A phenylalanine on a helix of the target, flanked by acidic side chains, marked the site addressed by this 65-residue minibinder. The target was an isochorismatase-like domain-containing protein from Pseudoalteromonas, possibly a single domain of the full protein.

Target sequence: MTKALIIIDTQDSFFETDYWQDNGFDTFKKNLLSLVDKFKVDNQPIVKILHSREDADDSPFNPKTGLVKPMAFLPQEFTKVFYKSVHNAFTDTGLATWLKRSGIDTIVITGIRTEQCCETTARVAFDLGFKVEFVTDTTLTFDMHCPVTDTDTDTQYSAKEIQARTNLVLAKRFASIHAHSDY

Starting binder sequence: SDSEMYQEFKKLSDEELLRVLQRIAEEAGNKKVTERQMRFQIKMMRKGMLTEEEFMRFVHELRSQ

A model of the two together, with the target as the first chain:
């Protein structure tokens, strides 16, 4: 069966967010390109997802900024692009219909951010009946502060810790967990 | 050559380079690329987040409209 590589929200908009951190980006880029090259060699579909918020005037995700486009390092050749306005890649995008019509039962999830659009998409894809391969080292996220609630301190969690947590909650329930080198 | 042009661009200040990019777009009749996009590309180039090839691809896009 054909697998589709899903590259989520790897777009210029993120460079203009207030939470962008350069740390980890070079590794993310290298790992993702390795996976893209494998899918190209195998003639398997490569799908780009772009997050677009026309209703958000002050957002780098508003298409009028010109930043709702794939990051420059991604090869310009790809099978299909879908635009989404929510966190998962399926709601109102036609992605599920396209995957089914194309004979695709397995999606390979990559992109930005690990615990946001990537994780949300993984969960929805599983509920829609797809097999999900979550390739954590081809996703990117950032250090985050824990909201002040039941914690003793204002705690910052590293991107790596957040990715480990995403693996923990997805494994064996929603997705199989992979590295780029598994392909 | 693209390499010679790129080296000249690196010597310019951000505002000088912006004016050069704006002129390139204007001469080509390109109205689709905004000042914000030009400033973004300059910023990314200065931070080392774009290769020469990637930056020059943007410059060529300015001319192709």
């Amino acid at each position: 069966m054909t697998k589709a590589l899903i590259i989520i929200d790897t777009q210029d908009s993120f460079f203009e967010t207030d939470y962008w951190q350069d740390n980890g980006f070079d590794t993310f880029k290298k790992n993702l390109l390795s996976l893209v090259d494998k899918f190209k060699v195998d003639n398997q579909p490569i799908v780009k997802i772009l997050h677009s918020r026309e209703d958000a005037d002050d957002s780098p995700f508003n298409p009028k900024t010109g930043l709702v486009k794939p990051m420059a390092f991604l090869p310009q050749e790809f099978t299909k692009v879908f635009y989404k306005s929510v966190h998962n890649a399926f709601t109102d995008t036609g992605l599920a219909t396209w995957l089914k019509r194309s004979g695709i039962d397995t999606i390979v999830i990559t992109g930005i951010r690990t615990e946001q659009c990537c994780e949300t998409t993984a969960r929805v894809a599983f509920d829609l009946g797809f097999k999900v391969e979550f390739v954590t080292d081809t996703t990117l996220t950032f250090d985050m502060h824990c909201p002040v609630t039941d914690t003793d301190t204002d705690t910052q969690y590293s991107a790596k810790e957040i990715q480990a947590r995403t693996n923990l909650v997805l494994a064996k329930r929603f997705a199989s967990i992979h590295a780029h080198s598994d392909y | 050559s693209d390499s010679e042009m790129y080296q000249e661009f690196k010597k310019l200040s951000d505002e000088e380079l912006l004016r050069v990019l704006q002129r390139i777009a204007e001469e080509a009749g390109n109205k689709k690329v905004t000042e914000r996009q030009m400033r973004f590309q300059i910023k990314m180039m200065r931070k080392g987040m774009l290769t020469e090839e990637e930056f020059m691809r943007f410059v060529h896009e300015l001319r192709s409209q």

All structures and outcomes here came from computational prediction, and none was measured in a laboratory.

In the starting model, the binder's third helix supplied most of the interface. Its F40 lay against target D12, F15, E16 and L67, while its R36 and K43 formed salt bridges with target E16. Binder Q37 hydrogen-bonded to the backbone of target G66, and binder M44 rested on F15. Further along, binder M49, in a loop, met target D22 and F25, and the fourth helix reached target A72. Every change below was made in the binder and compared with the baseline, the best design up to that point.

R36->I was predicted to weaken binding greatly. The arginine had paired with target E16 and leaned on target T65, whereas the mutant could not be placed on the target with confidence. Isoleucine is short, branched and uncharged, so it probably could replace neither the reach nor the charge.

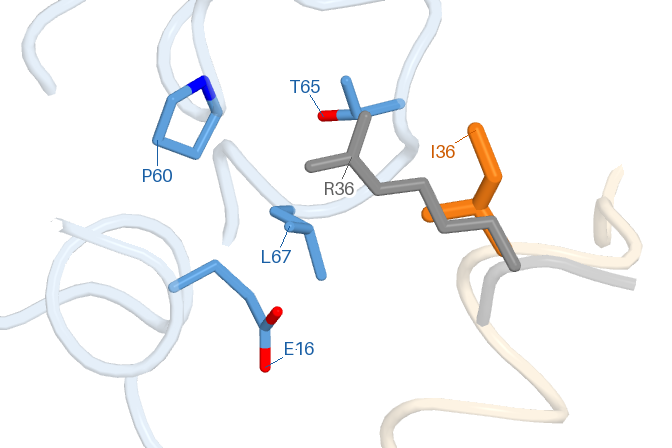
R36->I near target E16, P60, T65 and L67, with the old side chain gray, the new one orange and target residues blue. In every panel, a dashed line is a polar contact in that particular model; a bond that most other predictions lack is treated as absent in the text.

F40->V gave a much better predicted binder and became the baseline. Valine, in the third helix, kept the contacts with target F15 and L67 but gave up those with D12 and E16. Binder K43 lost its salt bridge to E16, while binder T34 gained contact with target T65, R36 a hydrogen bond to the backbone of target D58, and Q41 one to target D12. The smaller hydrophobic group may have let the helix settle more closely.

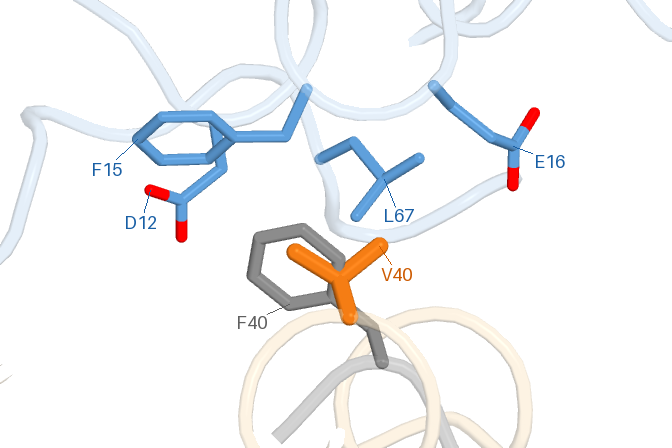
F40->V with target D12, F15, E16 and L67.

For V40->A + K43->R, predicted affinity was far lower. The valine's packing on target F15 and L67 and the lysine's hydrogen bond to the F15 backbone gave way to a model with no reliable binding position. Alanine may have been too small to cover this patch, but the two changes could not be separated.

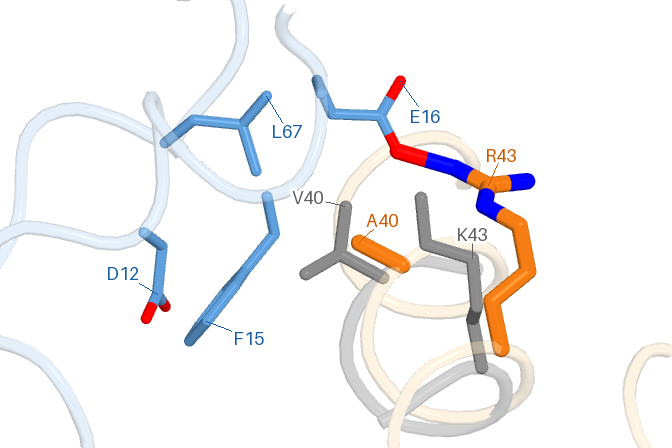
V40->A + K43->R with target D12, F15, E16 and L67.

The predicted effect of K47->R, also in the third helix, was positive, and the change was carried forward. Lysine had both packed against target D22 and formed a salt bridge with it. Arginine retained the salt bridge, and binder V40 now touched target E16. A guanidinium group can engage a carboxylate through paired hydrogen bonds, which may account for the gain.

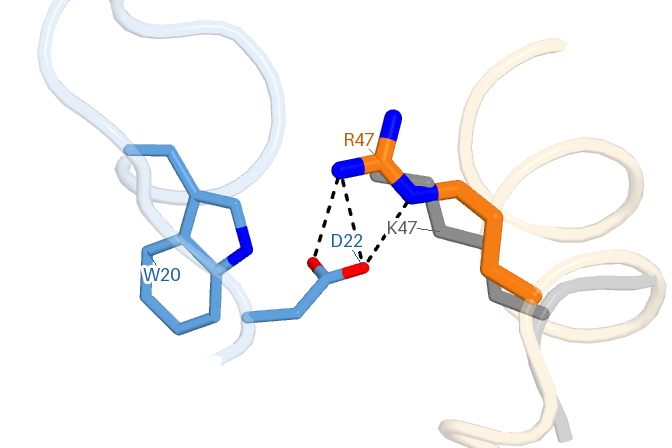
K47->R with target W20 and D22.

S1->G left predicted binding about the same and was not adopted. Neither residue, at the binder's amino terminus, made a persistent contact with the target.

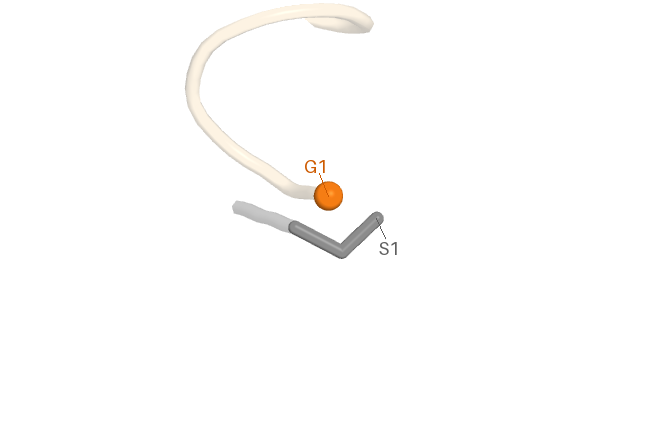
S1->G, with no target residue near enough to be drawn.

With M49->L, predicted affinity was essentially unchanged, and the baseline stood. Leucine lay against target D22 and F25 as methionine had, although binder V40 lost its contact with E16. The two hydrophobic side chains, similar in size, appeared interchangeable in this loop.

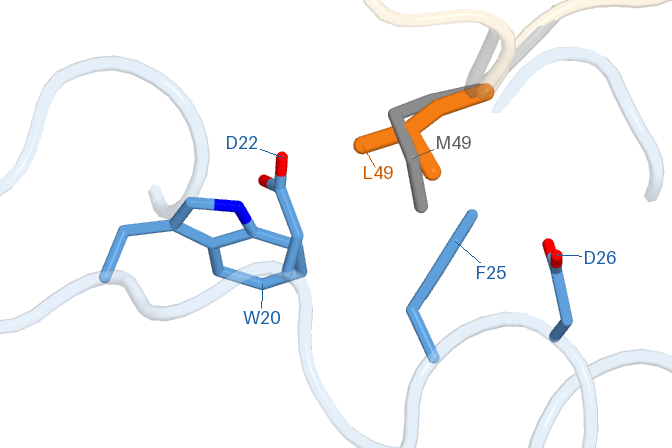
M49->L with target W20, D22, F25 and D26.

M44->E was predicted to bind far worse. In the baseline, this third-helix methionine lay on the rings of target F15 and W20, but the mutant had no dependable docked arrangement. A carboxylate would likely be costly to bury against aromatic rings, especially at an already acidic site.

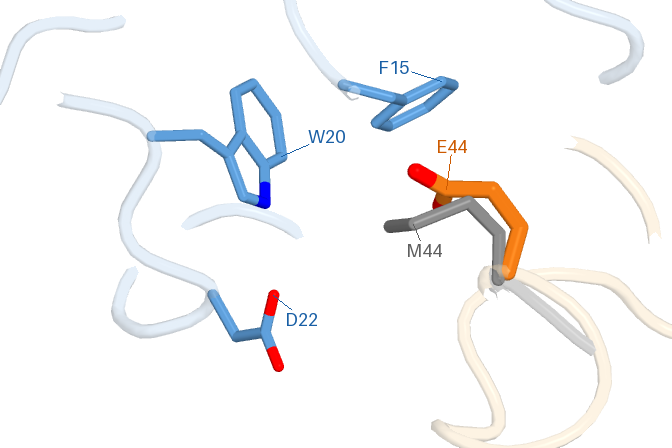
M44->E, laid onto the earlier design's pose, with target F15, W20 and D22.

T34->A produced a poorer predicted binder. Threonine, in the loop before the third helix, had packed on target T65 and hydrogen-bonded to its backbone, whereas alanine only grazed K64 and T65. Binder Q37 also lost its hydrogen bond to target G66. New packing of binder R36 on E16 and of Q37 on L67 apparently did not compensate, suggesting that the threonine helped secure this end of the helix.

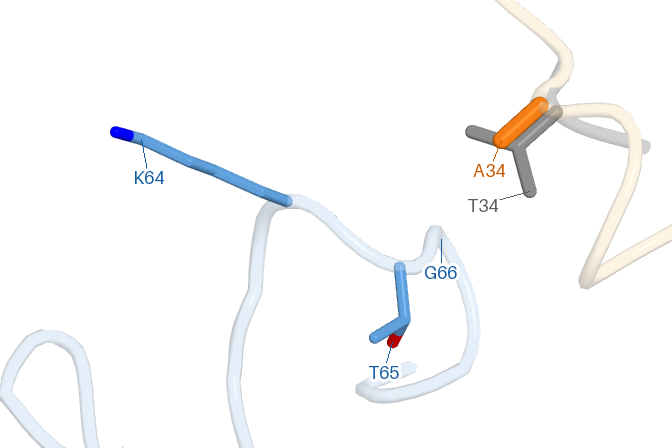
T34->A with target K64, T65 and G66.

M49->L + L50->G was predicted to strengthen binding, and both changes entered the baseline. L49 kept the contacts with target D22 and F25, added F15, and made a hydrogen bond from its backbone to target K29. Position 50 stayed peripheral, brushing target A72 as leucine and K29 as glycine. Binder V40 lost its contact with E16, Q41 its hydrogen bond to D12, and E54 its salt bridge with K29. Since M49->L alone had been neutral, the gain pointed to the glycine or to the combination, perhaps because a more flexible loop could seat L49 better.

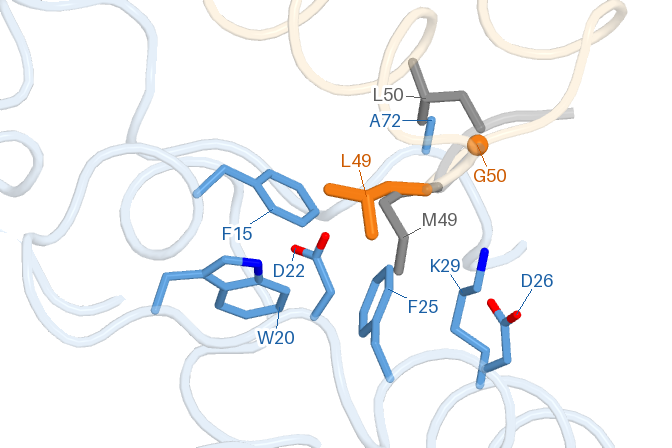
M49->L + L50->G with target F15, D22, F25, K29 and A72.

R36->Y had a strongly negative predicted effect. The baseline arginine linked target E16, T65 and the backbone of D58, and with tyrosine the complex could not be modelled confidently. Tyrosine offers bulk and a hydroxyl group but no positive charge, which seemed to be what this position needed.

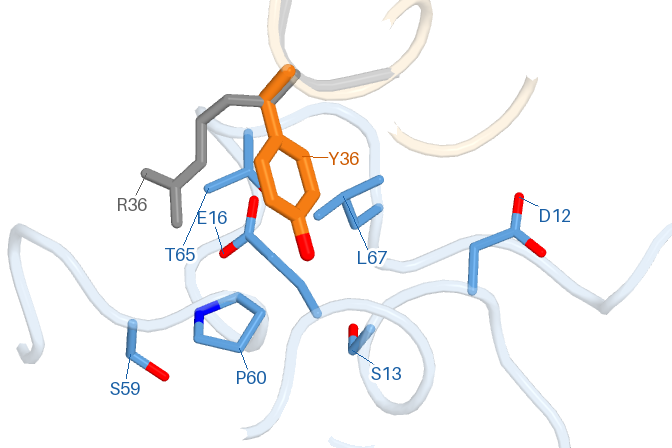
R36->Y, laid onto the earlier design's pose, with target E16, P60, T65 and L67.

Predicted affinity was much lower for Q37->L + M44->Q. Leucine traded the glutamine's hydrogen bond to the backbone of target G66 for packing on D12, L67 and K69. Q44 still touched target F15, but binder L49 no longer did. Either the lost hydrogen bond or a polar amide beside F15 could have been responsible.

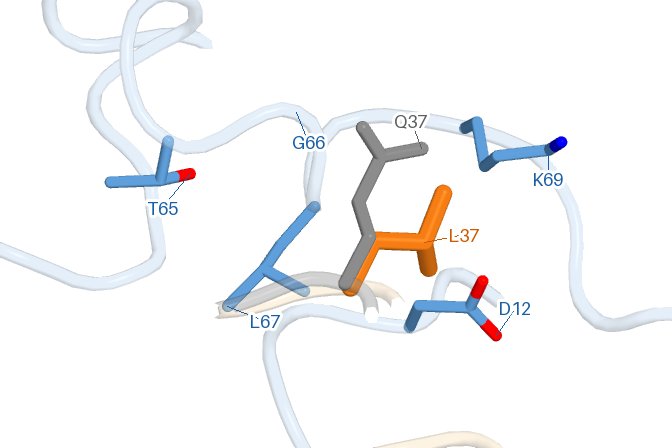
Q37->L with target D12, G66, L67 and K69.

R36->F + R47->A was a far poorer predicted binder. The arginines had formed salt bridges with target E16 and D22, respectively, and without them the binder's placement was uncertain. The earlier results at position 36 suggested that this change alone could suffice, so the cost of A47 remained unknown.

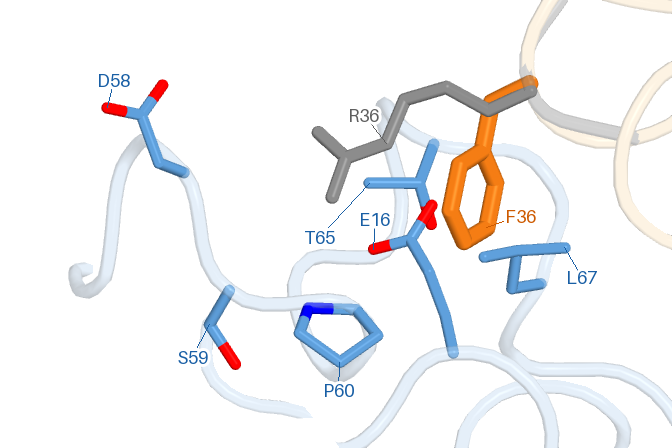
R36->F, laid onto the earlier design's pose, with target E16, D58, T65 and L67.

Q41->M made no appreciable difference to predicted binding and was set aside. By this stage the third-helix glutamine only skimmed target D12, and methionine made no lasting contact, consistent with a marginal role for the position.

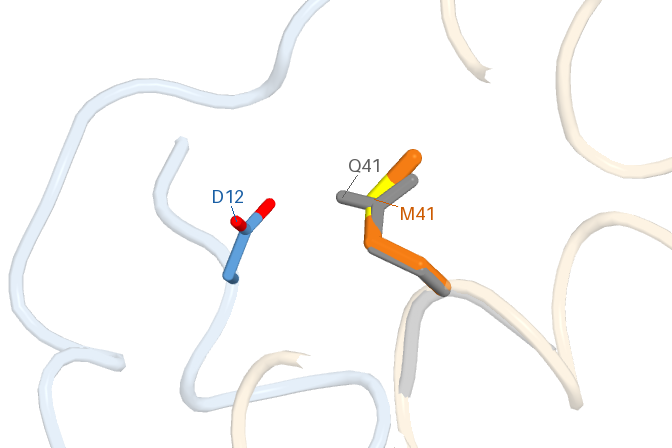
Q41->M with target D12.

M44->K + R47->Y was predicted to weaken binding sharply. Lysine still lay against target F15, but tyrosine scarcely reached D22, and the salt bridge was gone. In the fourth helix, binder E54 lost contact with target F73, and R57 lost its hydrogen bond to the A72 backbone. A charge next to F15 and an unpaired D22 were both plausible causes, and neither was isolated.

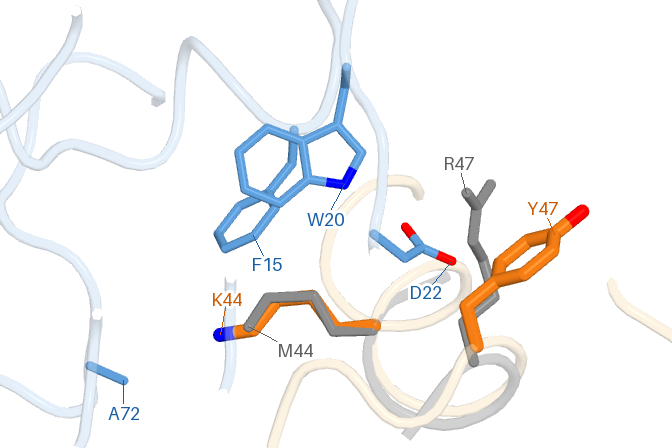
M44->K + R47->Y with target F15, W20, D22 and A72.

R47->H was predicted to bind about as well as the baseline, which was retained. Histidine replaced the salt bridge to target D22 with a hydrogen bond and packing. A well-placed hydrogen bond could apparently stand in for the charge pair here.

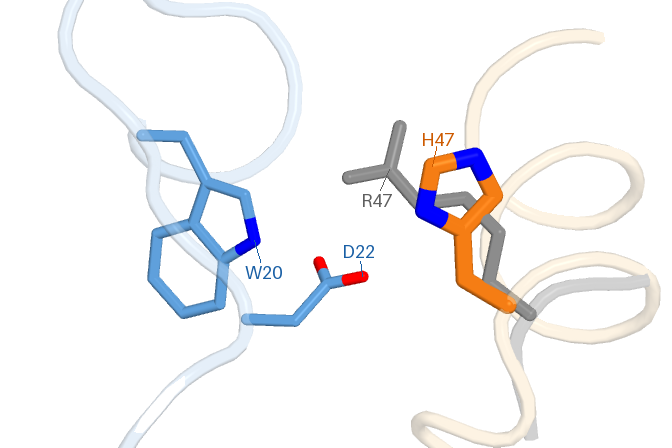
R47->H with target W20 and D22.

For R36->Y + K43->R, the predicted effect was strongly negative. No trustworthy complex remained in place of the one in which R36 had engaged target E16, D58 and T65, and K43 the backbone of F15. R36->Y alone had behaved the same way, so the mutant revealed little about R43.

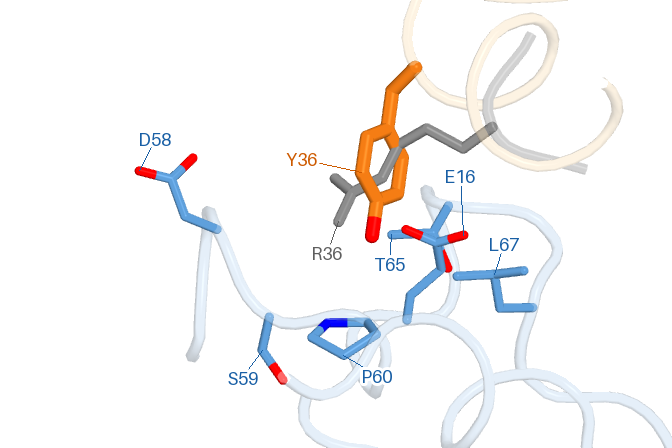
R36->Y with target E16, D58, T65 and L67.

V40->S gave a much lower predicted affinity. Serine abandoned the valine's contacts with target F15 and L67 and hydrogen-bonded to E16 instead. Binder R36 lost its salt bridge with E16 and came to rest on L67. The small polar side chain thus seemed both to uncover the hydrophobic patch and to compete with the arginine for its partner.

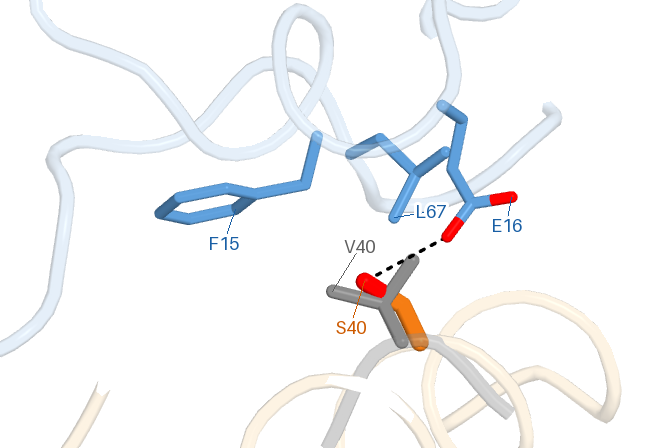
V40->S with target F15, E16 and L67.

The best design overall carried F40->V + K47->R + M49->L + L50->G. It was predicted to bind far better than the starting design, and its interface was modelled with confidence.

Final binder sequence: SDSEMYQEFKKLSDEELLRVLQRIAEEAGNKKVTERQMRVQIKMMRRGLGTEEEFMRFVHELRSQ

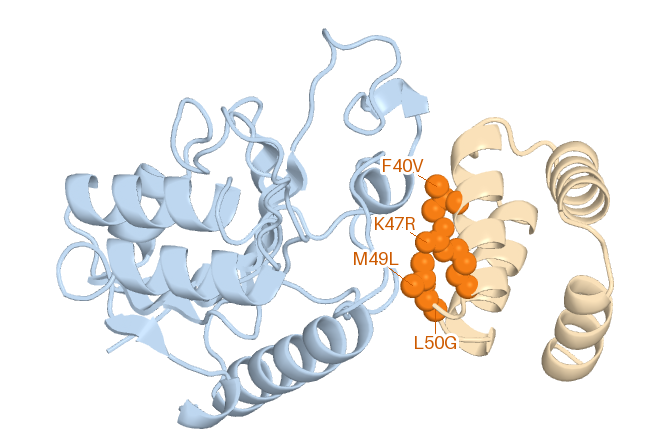
The final complex, with the target pale blue, the binder pale orange and the side chains that differ from the start as orange spheres.

The predictions favored a hydrophobic cover for target F15, L67 and F25, with polar partners around it. At binder position 40, compact valine did better than bulky phenylalanine or polar serine. Methionine suited position 44, where every mutant carrying a charged or polar residue fared poorly, although only glutamate was tested alone. Leucine or methionine served at 49, with leucine followed by glycine at 50 the best arrangement tried.

Around this core, the models favored arginine at binder position 36 for target E16, and arginine or histidine at 47 for target D22. Binder T34, Q37, K43 and R57 hydrogen-bonded to the target backbone, with direct support for keeping T34, while binder E54 lay on target A72 and F73 and binder E61 paired with target K69. Positions 1 and 41 tolerated the changes tried. The predictions argued most clearly against an aliphatic or aromatic replacement for R36, a small polar residue at 40 and an acidic one at 44.